Side-chain changes in a minibinder against a salmon louse SH3 domain

The binder covered a patch of exposed aromatic side chains, bordered by a charged loop, on an SH3 domain-containing protein from Lepeophtheirus salmonis. All structures and binding outcomes described here were computed, and none was measured.

Target sequence: MKVFNTQHTIVPPNITSPSSTKIPHPKSTRGALAPREKFKCIATFPASGKYELNMEENDIVYLNSRREDGWCKGTSERTGQVGLFPISFVTKINPQ

Starting binder, 93 residues: GGDDDDDDARINRVFRRMPRPTQETFLRLLALRQRARRKLAALERQGSAAARQEAAKVKRIIKLIEQQLAHMFRLALRRIARGDDDDDDDDDD

In silico complex, binder last:
Amino acid sequence: MKVFNTQHTIVPPNITSPSSTKIPHPKSTRGALAPREKFKCIATFPASGKYELNMEENDIVYLNSRREDGWCKGTSERTGQVGLFPISFVTKINPQ
Amino acid sequence: GGDDDDDDARINRVFRRMPRPTQETFLRLLALRQRARRKLAALERQGSAAARQEAAKVKRIIKLIEQQLAHMFRLALRRIARGDDDDDDDDDD
Repeated sequence: MKVFNTQHTIVPPNITSPSSTKIPHPKSTRGALAPREKFKCIATFPASGKYELNMEENDIVYLNSRREDGWCKGTSERTGQVGLFPISFVTKINPQ
Repeated sequence: GGDDDDDDARINRVFRRMPRPTQETFLRLLALRQRARRKLAALERQGSAAARQEAAKVKRIIKLIEQQLAHMFRLALRRIARGDDDDDDDDDD
């Protein structure tokens, strides 16, 4: 199994660390719509398991929850379906 | 390295310590990568401009799969190194 011997963290995925220099949280947002993490699919992900989310390139997916192993549960804007997807197949969209 | 038998044993040991859902998604990614590699080889034999554009998309998919696999494996190693698992493997009888 030689897929893991990439020399080092060549390209860190920009999944976490929003890298903003701003202060992290200005105030508690109770009752307001929490900022929904919104992702854009950057490559087709065909669901091969029963619980996986089919994603097509450029699909918008809202994050429901994330597992520690980098798999996420999300909702497809296009289909309304909920399922698991690998975080590496998406990129975070900043709110407009 | 040239001989990866020791690497396979280490990978299998780490894999066995992953939670069951992580194991399942790890294996599905390996299968998806294999299918993508077969598709890439077929596209490269065709050589047309359309096949080259599709091959570039498939190459990107393979890289994304490999990034996810590496992340899952690194997390498992980090958890083992921190001692979050109860099995030390000093007496696995």

The target's Phe45, Trp71, Pro86 and Phe89 formed the nonpolar part of the patch, with Arg67, Glu68 and Asp69 in the neighboring loop. The binder met this surface with its second helix (Thr22 to Leu32) and its third (Ile61 to Arg79). Each step substituted binder residues in the current lead, meaning the best design up to that point, and was judged against it.

The first step made Ile61→Val and Gln68→Ser. Ile61 had rested on the target's Phe89, while Gln68 had lain against target Pro86 and hydrogen bonded to the backbone of Asp69, Gly70, Ile87 and Ser88. Predicted binding was about the same, and the starting design remained the lead. Val61 still reached Phe89, but Ser68 only grazed the target. The binder shifted and its His71 found a hydrogen bond to the target's Glu68 backbone, which may have offset the loss.

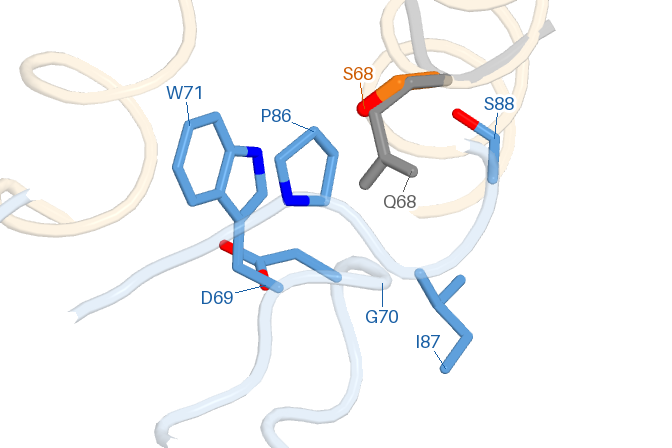
Gln68→Ser near target Asp69, Gly70, Pro86, Ile87 and Ser88, with the old side chain gray, the new one orange and target residues blue. In every panel, a dashed line is a polar contact in that particular model; the text counts only contacts that most of the models share.

Next came His71→Met and Asp93→Pro. His71 had only brushed target residues Glu68 to Gly70, and Asp93, at the tip of the binder's tail, had no lasting contact. The modelled interaction got stronger, and this became the current lead. In a shifted pose, Met71 settled against the target's Ile87, while Pro93 remained free. A flexible, nonpolar methionine suits an isoleucine neighbor, making it the likelier cause, though it was not tested alone.

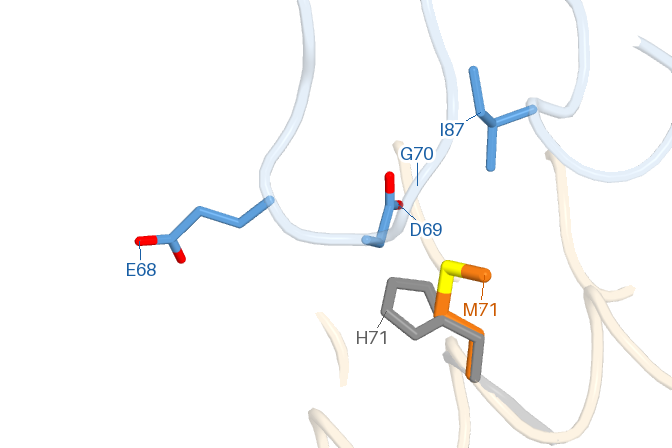
His71→Met with target Glu68, Asp69, Gly70 and Ile87.

Step three paired Thr25→Asp with Arg28→Gly. Thr25 had hydrogen bonded to the target's Arg67 and Trp71 and leaned on the tryptophan ring; Arg28 had skimmed target Ser48, Gly49 and Glu52. The pair was predicted to impair binding. Asp25 formed a salt bridge with Arg67 but also brought negative charge close to Glu52, and Gly28 scarcely touched Ser48. Charge repulsion and glycine's poor support for a helix could both have contributed.

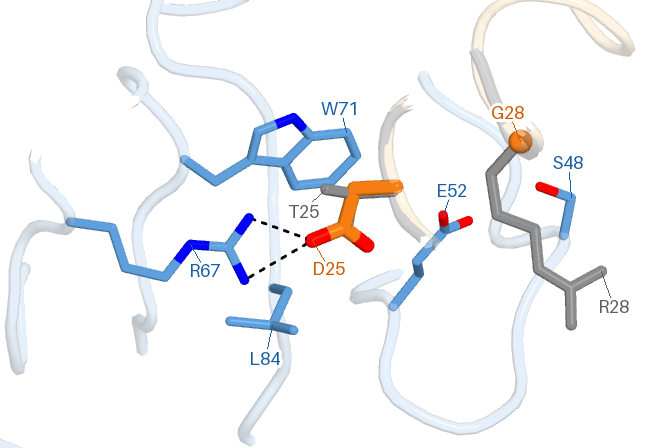
Thr25→Asp and Arg28→Gly near target Ser48, Glu52, Arg67 and Trp71, with the old binder overlaid on the new pose.

Leu64→Val and Met71→Phe followed. Leu64 had packed against target Ile42 and Phe89, with a backbone hydrogen bond to Ser88, and Met71 against Ile87. This variant came out far behind in the prediction. Val64 touched target Ile42, Ala43, Ser88 and Phe89, and Phe71 touched Gly70 and Ile87, but the binder moved. Its Thr25 lost the bond to Arg67, Leu32 left Phe45, and Ile61 left Phe89. A shorter side chain at one site and a rigid ring at the other may have reseated the helices, at a cost that the new contacts did not repay.

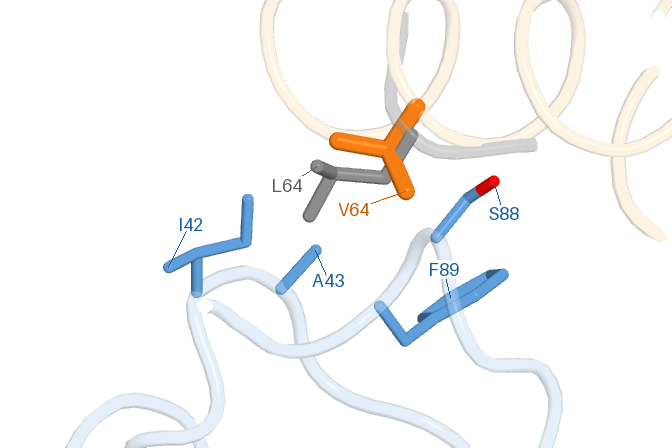
Leu64→Val near target Ile42, Ala43, Ser88 and Phe89, with the old binder overlaid on the new pose.

The fifth step tried Thr25→Val, at the threonine bonded to target Arg67 and Trp71, with Leu75→Phe, at a leucine lying along target Glu68 and Asp69. Predicted binding was much weaker. Val25 still met Trp71 and Phe75 kept the leucine's partners, but the pose shifted and the binder's Thr22, Leu32 and Ile61 lost packing. Valine has threonine's shape without its hydroxyl, so the missing hydrogen bonds were a plausible cause, although the larger ring at 75 could have shared the blame.

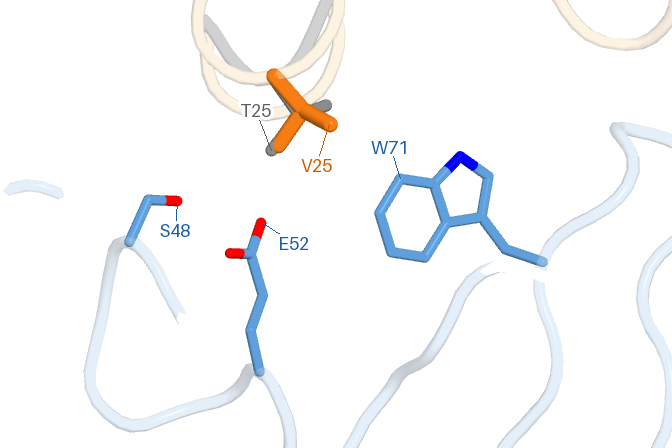
Thr25→Val near target Ser48, Glu52 and Trp71, with the old binder overlaid on the new pose.

Thr22→Ser was then combined with Thr25→Trp. Thr22 had touched and hydrogen bonded to the target's Asp69, a turn of helix away from Thr25 and its bonds to Arg67 and Trp71. The substitutions were predicted to destabilize the complex greatly. Ser22 made only glancing contact. Trp25 spread over target Glu52, Trp71 and Leu84 without the threonine's hydrogen bonds, and binder Leu32 came off Pro46. Extra bulk apparently could not replace a small, well-placed polar group.

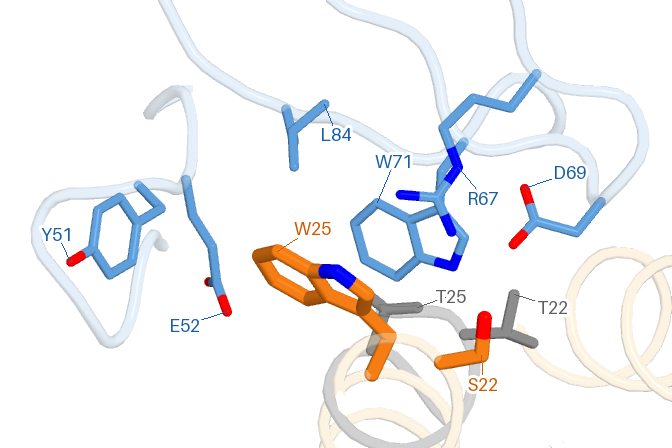
Thr22→Ser and Thr25→Trp with target Glu52, Arg67, Asp69, Trp71 and Leu84.

Step seven made Leu29→Gln and Arg79→His. Leu29 had sat on the target's Trp71, and Arg79 had formed a salt bridge with target Glu68. The modelled interaction got weaker. Gln29 stayed on the ring, but His79 no longer held any steady contact. Either could explain the result, since an amide is a poorer match for a nonpolar surface, and histidine is shorter than arginine and mostly uncharged.

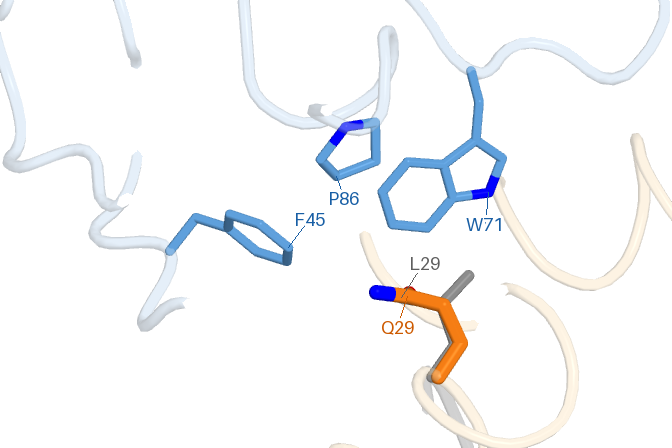
Leu29→Gln with target Phe45, Trp71 and Pro86.

Leu29→Phe and Leu75→Tyr replaced the leucines on target Trp71 and on target Glu68 and Asp69, respectively. The design came out behind in the prediction. Phe29 reached target Phe45, Trp71, Pro86 and Phe89, and Tyr75 stayed on the acidic loop. Binder Arg28 gained contacts too, but Thr22 let go of Asp69 and Thr25 lost its bond to Arg67. The larger rings may have pried the start of the second helix away from that loop.

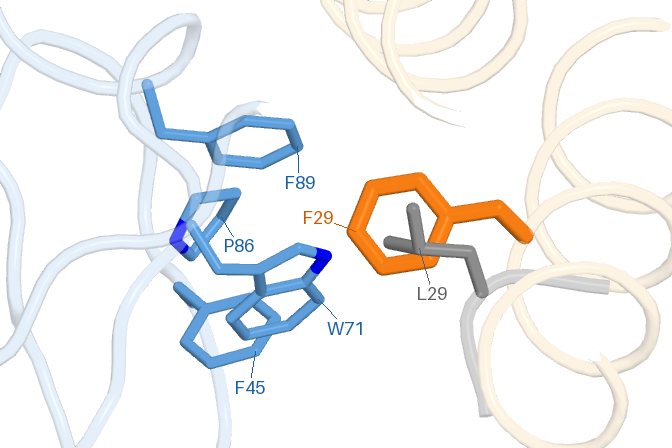
Leu29→Phe with target Phe45, Trp71, Pro86 and Phe89.

In step nine, Arg28→Gln changed a residue in light contact with target Ser48, Gly49 and Glu52, and Leu75→Val changed the one lying along Glu68 and Asp69. Predicted binding hardly moved, so the current lead stayed. Gln28 remained peripheral and Val75 kept the same partners. In this pose, neither the charge at 28 nor leucine's full length at 75 seemed necessary.

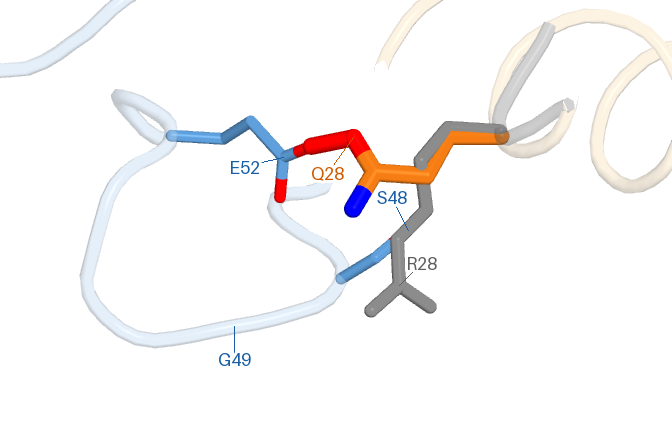
Arg28→Gln with target Ser48, Gly49 and Glu52.

Leu29→His and Gln68→Val came next. Leu29 had covered target Trp71, and Gln68 had bonded to the backbone of target Asp69, Gly70, Ile87 and Ser88, as well as the Ser88 side chain. The pair was predicted to impair binding severely. No reliable pose emerged, so the new contacts were unknown. On chemistry alone, histidine made a nonpolar contact more polar, while valine offered the target backbone no side-chain hydrogen bonds.

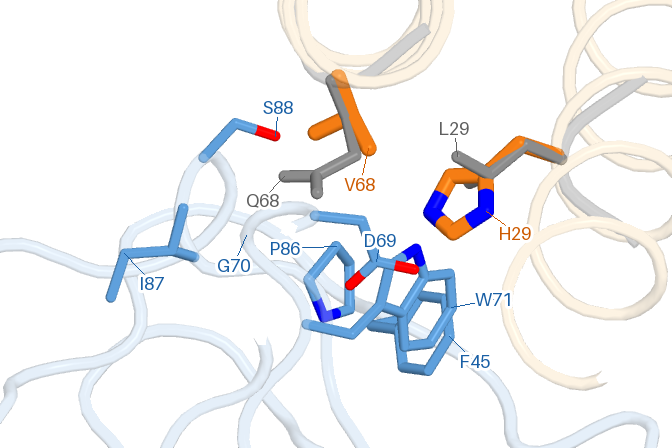
Leu29→His and Gln68→Val overlaid on the earlier pose, near target Phe45, Gly70, Trp71, Ile87 and Ser88.

Step eleven put Leu29→Pro together with Leu75→Tyr, again at the leucines touching target Trp71 and the Glu68 and Asp69 pair. The modelled interaction became far weaker. Both new residues kept those partners, but binder Thr22 and Thr25 lost their hydrogen bonds to the target loop. Tyr75 had also been present in step eight, so the steeper fall pointed to proline, which tends to disrupt a helix.

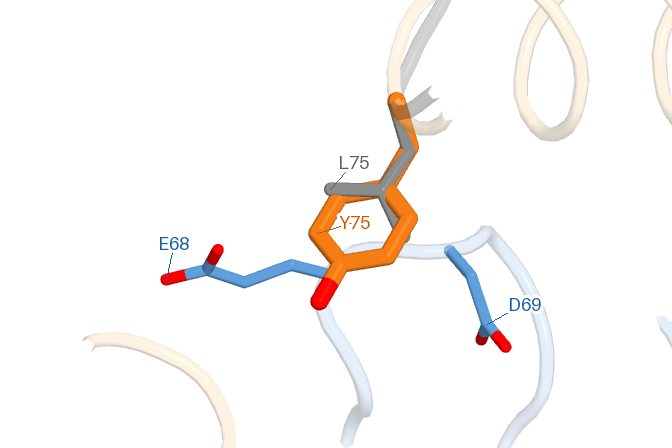
Leu75→Tyr near target Glu68 and Asp69, with the old binder overlaid on the new pose.

Thr22→Ala and Ile61→Ala trimmed the side chains that had bonded to target Asp69 and packed on target Phe89. The prediction came out about level, and the current lead was retained. Both alanines made only faint contact, so the original interactions appeared dispensable. In hindsight, this made Trp25 the likelier source of the loss in step six.

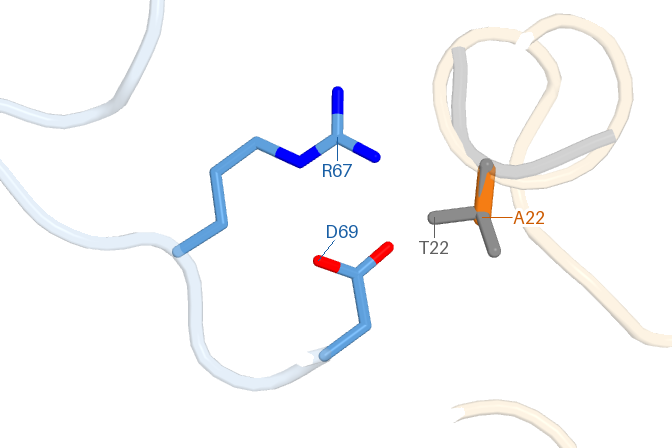
Thr22→Ala near target Arg67 and Asp69, with the old binder overlaid on the new pose.

Step thirteen made Leu32→Phe and Gln68→Asn. Leu32 had lain against target Phe45 and Pro46, and Gln68 had bonded to the target backbone at Asp69, Gly70, Ile87 and Ser88. The pair was predicted to stabilize the complex and became the current lead. Phe32 kept both partners and added target Phe89. Asn68 preserved the hydrogen bonds except the one to Asp69, and packed on Pro86 and Ser88. As the pose shifted, binder Met72 left Asp69 and Leu75 left target Glu68. Fuller aromatic packing and a shorter amide may have seated the helices better, but their contributions could not be separated.

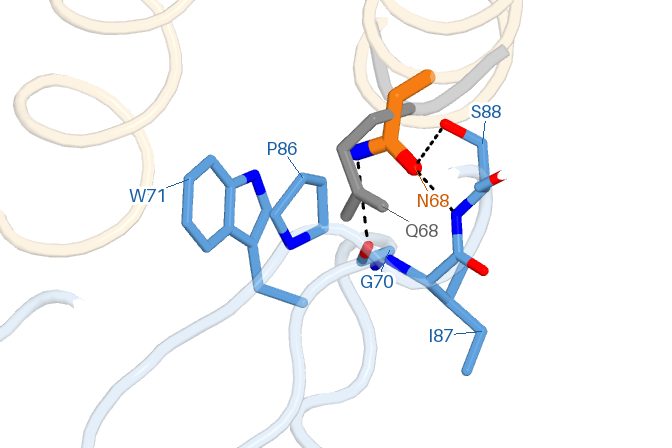
Gln68→Asn near target Gly70, Pro86, Ile87 and Ser88, with the old binder overlaid on the new pose.

Leu29→Gln and Phe32→His then altered the residues resting on target Trp71 and on target Phe45, Pro46 and Phe89. Predicted binding was weaker. Gln29 remained on Trp71, but His32 left the aromatic cluster and hydrogen bonded to target Ser48. The binder shifted, its Arg60 picked up new polar contacts, and Asn68 lost its bonds to the target backbone. Polar side chains probably anchored the helix less well on this nonpolar patch.

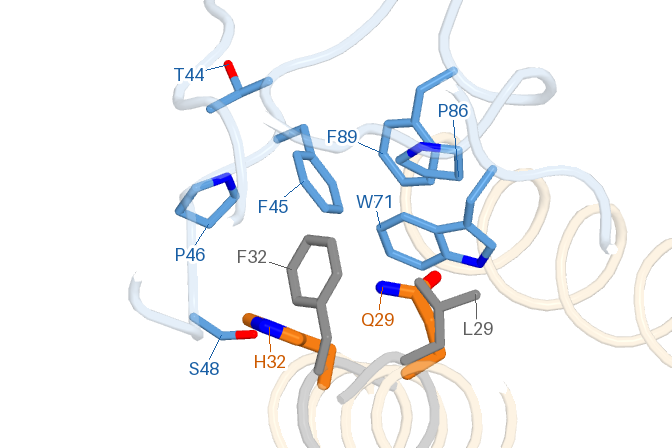
Leu29→Gln and Phe32→His with target Phe45, Pro46, Ser48, Trp71 and Phe89.

Step fifteen combined Thr25→Asp with Pro93→Met. Thr25 had bonded to target Arg67 and packed on Trp71, whereas Pro93 had no steady partner. The variant fell far behind in the prediction. Asp25 again bridged to Arg67 while sitting near the like-charged Glu52. The pose shifted, and binder Pro21 and Thr22 lost their hold on the target loop. With Met93 also out of contact, the aspartate was the likely cause.

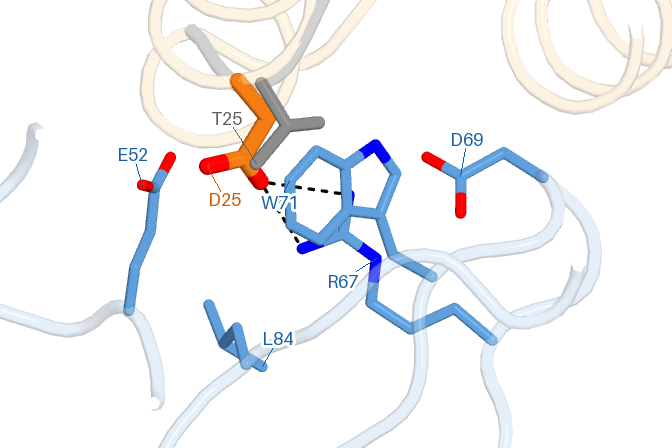
Thr25→Asp with target Glu52, Arg67, Asp69 and Trp71.

Pro21→Tyr and Asp91→Lys followed. Pro21 had made a backbone hydrogen bond to target Arg67, and Asp91 had no lasting contact. The modelled interaction was essentially unchanged, and neither substitution was kept. Tyr21 retained the backbone bond and added packing on Arg67, binder Arg60 bonded to the target's Ile42 backbone in a shifted pose, and Lys91 stayed free. The contacts did not explain why these additions brought no gain.

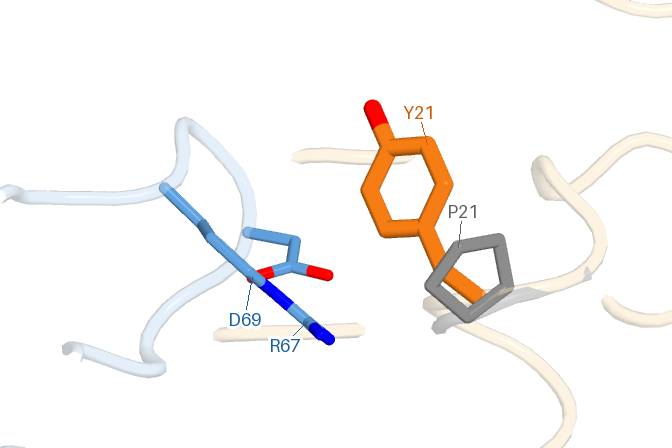
Pro21→Tyr with target Arg67 and Asp69.

The best design overall came from step thirteen and carried Leu32→Phe, Gln68→Asn, His71→Met and Asp93→Pro. Its predicted binding was much stronger than that of the starting design, and its interface was modelled with confidence. In that model, binder Arg28 also bonded to the target's Ser48 backbone, and Asp90 formed a salt bridge with target Lys27.

Final sequence: GGDDDDDDARINRVFRRMPRPTQETFLRLLAFRQRARRKLAALERQGSAAARQEAAKVKRIIKLIEQNLAMMFRLALRRIARGDDDDDDDDDP

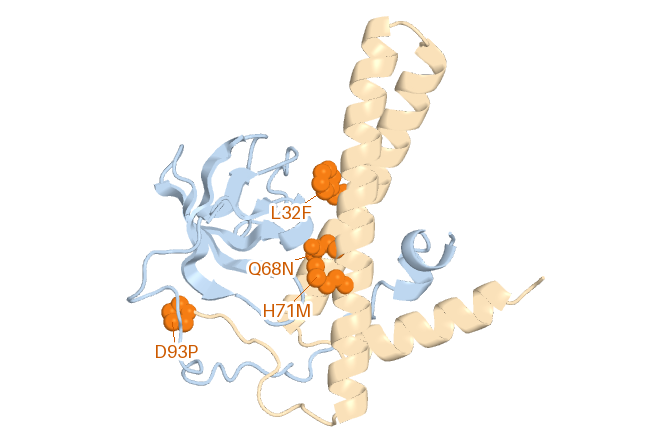
The final complex, with the target pale blue, the binder pale orange and the side chains that differ from the start as orange spheres.

Overall, the predictions favored nonpolar binder side chains sized to the target's hydrophobic surface: Leu29 on Trp71, Phe32 across Phe45, Pro46 and Phe89, Leu64 on Ile42 and Phe89, and Met71 on Ile87. They also favored two compact polar residues, Thr25 bonding to target Arg67 beside Trp71, and Asn68 bonding to the target backbone at Gly70, Ile87 and Ser88. The binder's Arg79 salt bridge with target Glu68 looked worth keeping, while positions 21, 22, 28, 61 and 75 each tolerated some change.

Because substitutions came in pairs, these preferences are inferences. The predictions disfavored every design that replaced Thr25 or Leu29, and those with histidine at 32, valine at 68, an aromatic ring at 75, or Val64 together with Phe71. They argued in particular against an acid near the target's Glu52, proline within the second helix, and added bulk that cost the hydrogen bond to target Arg67.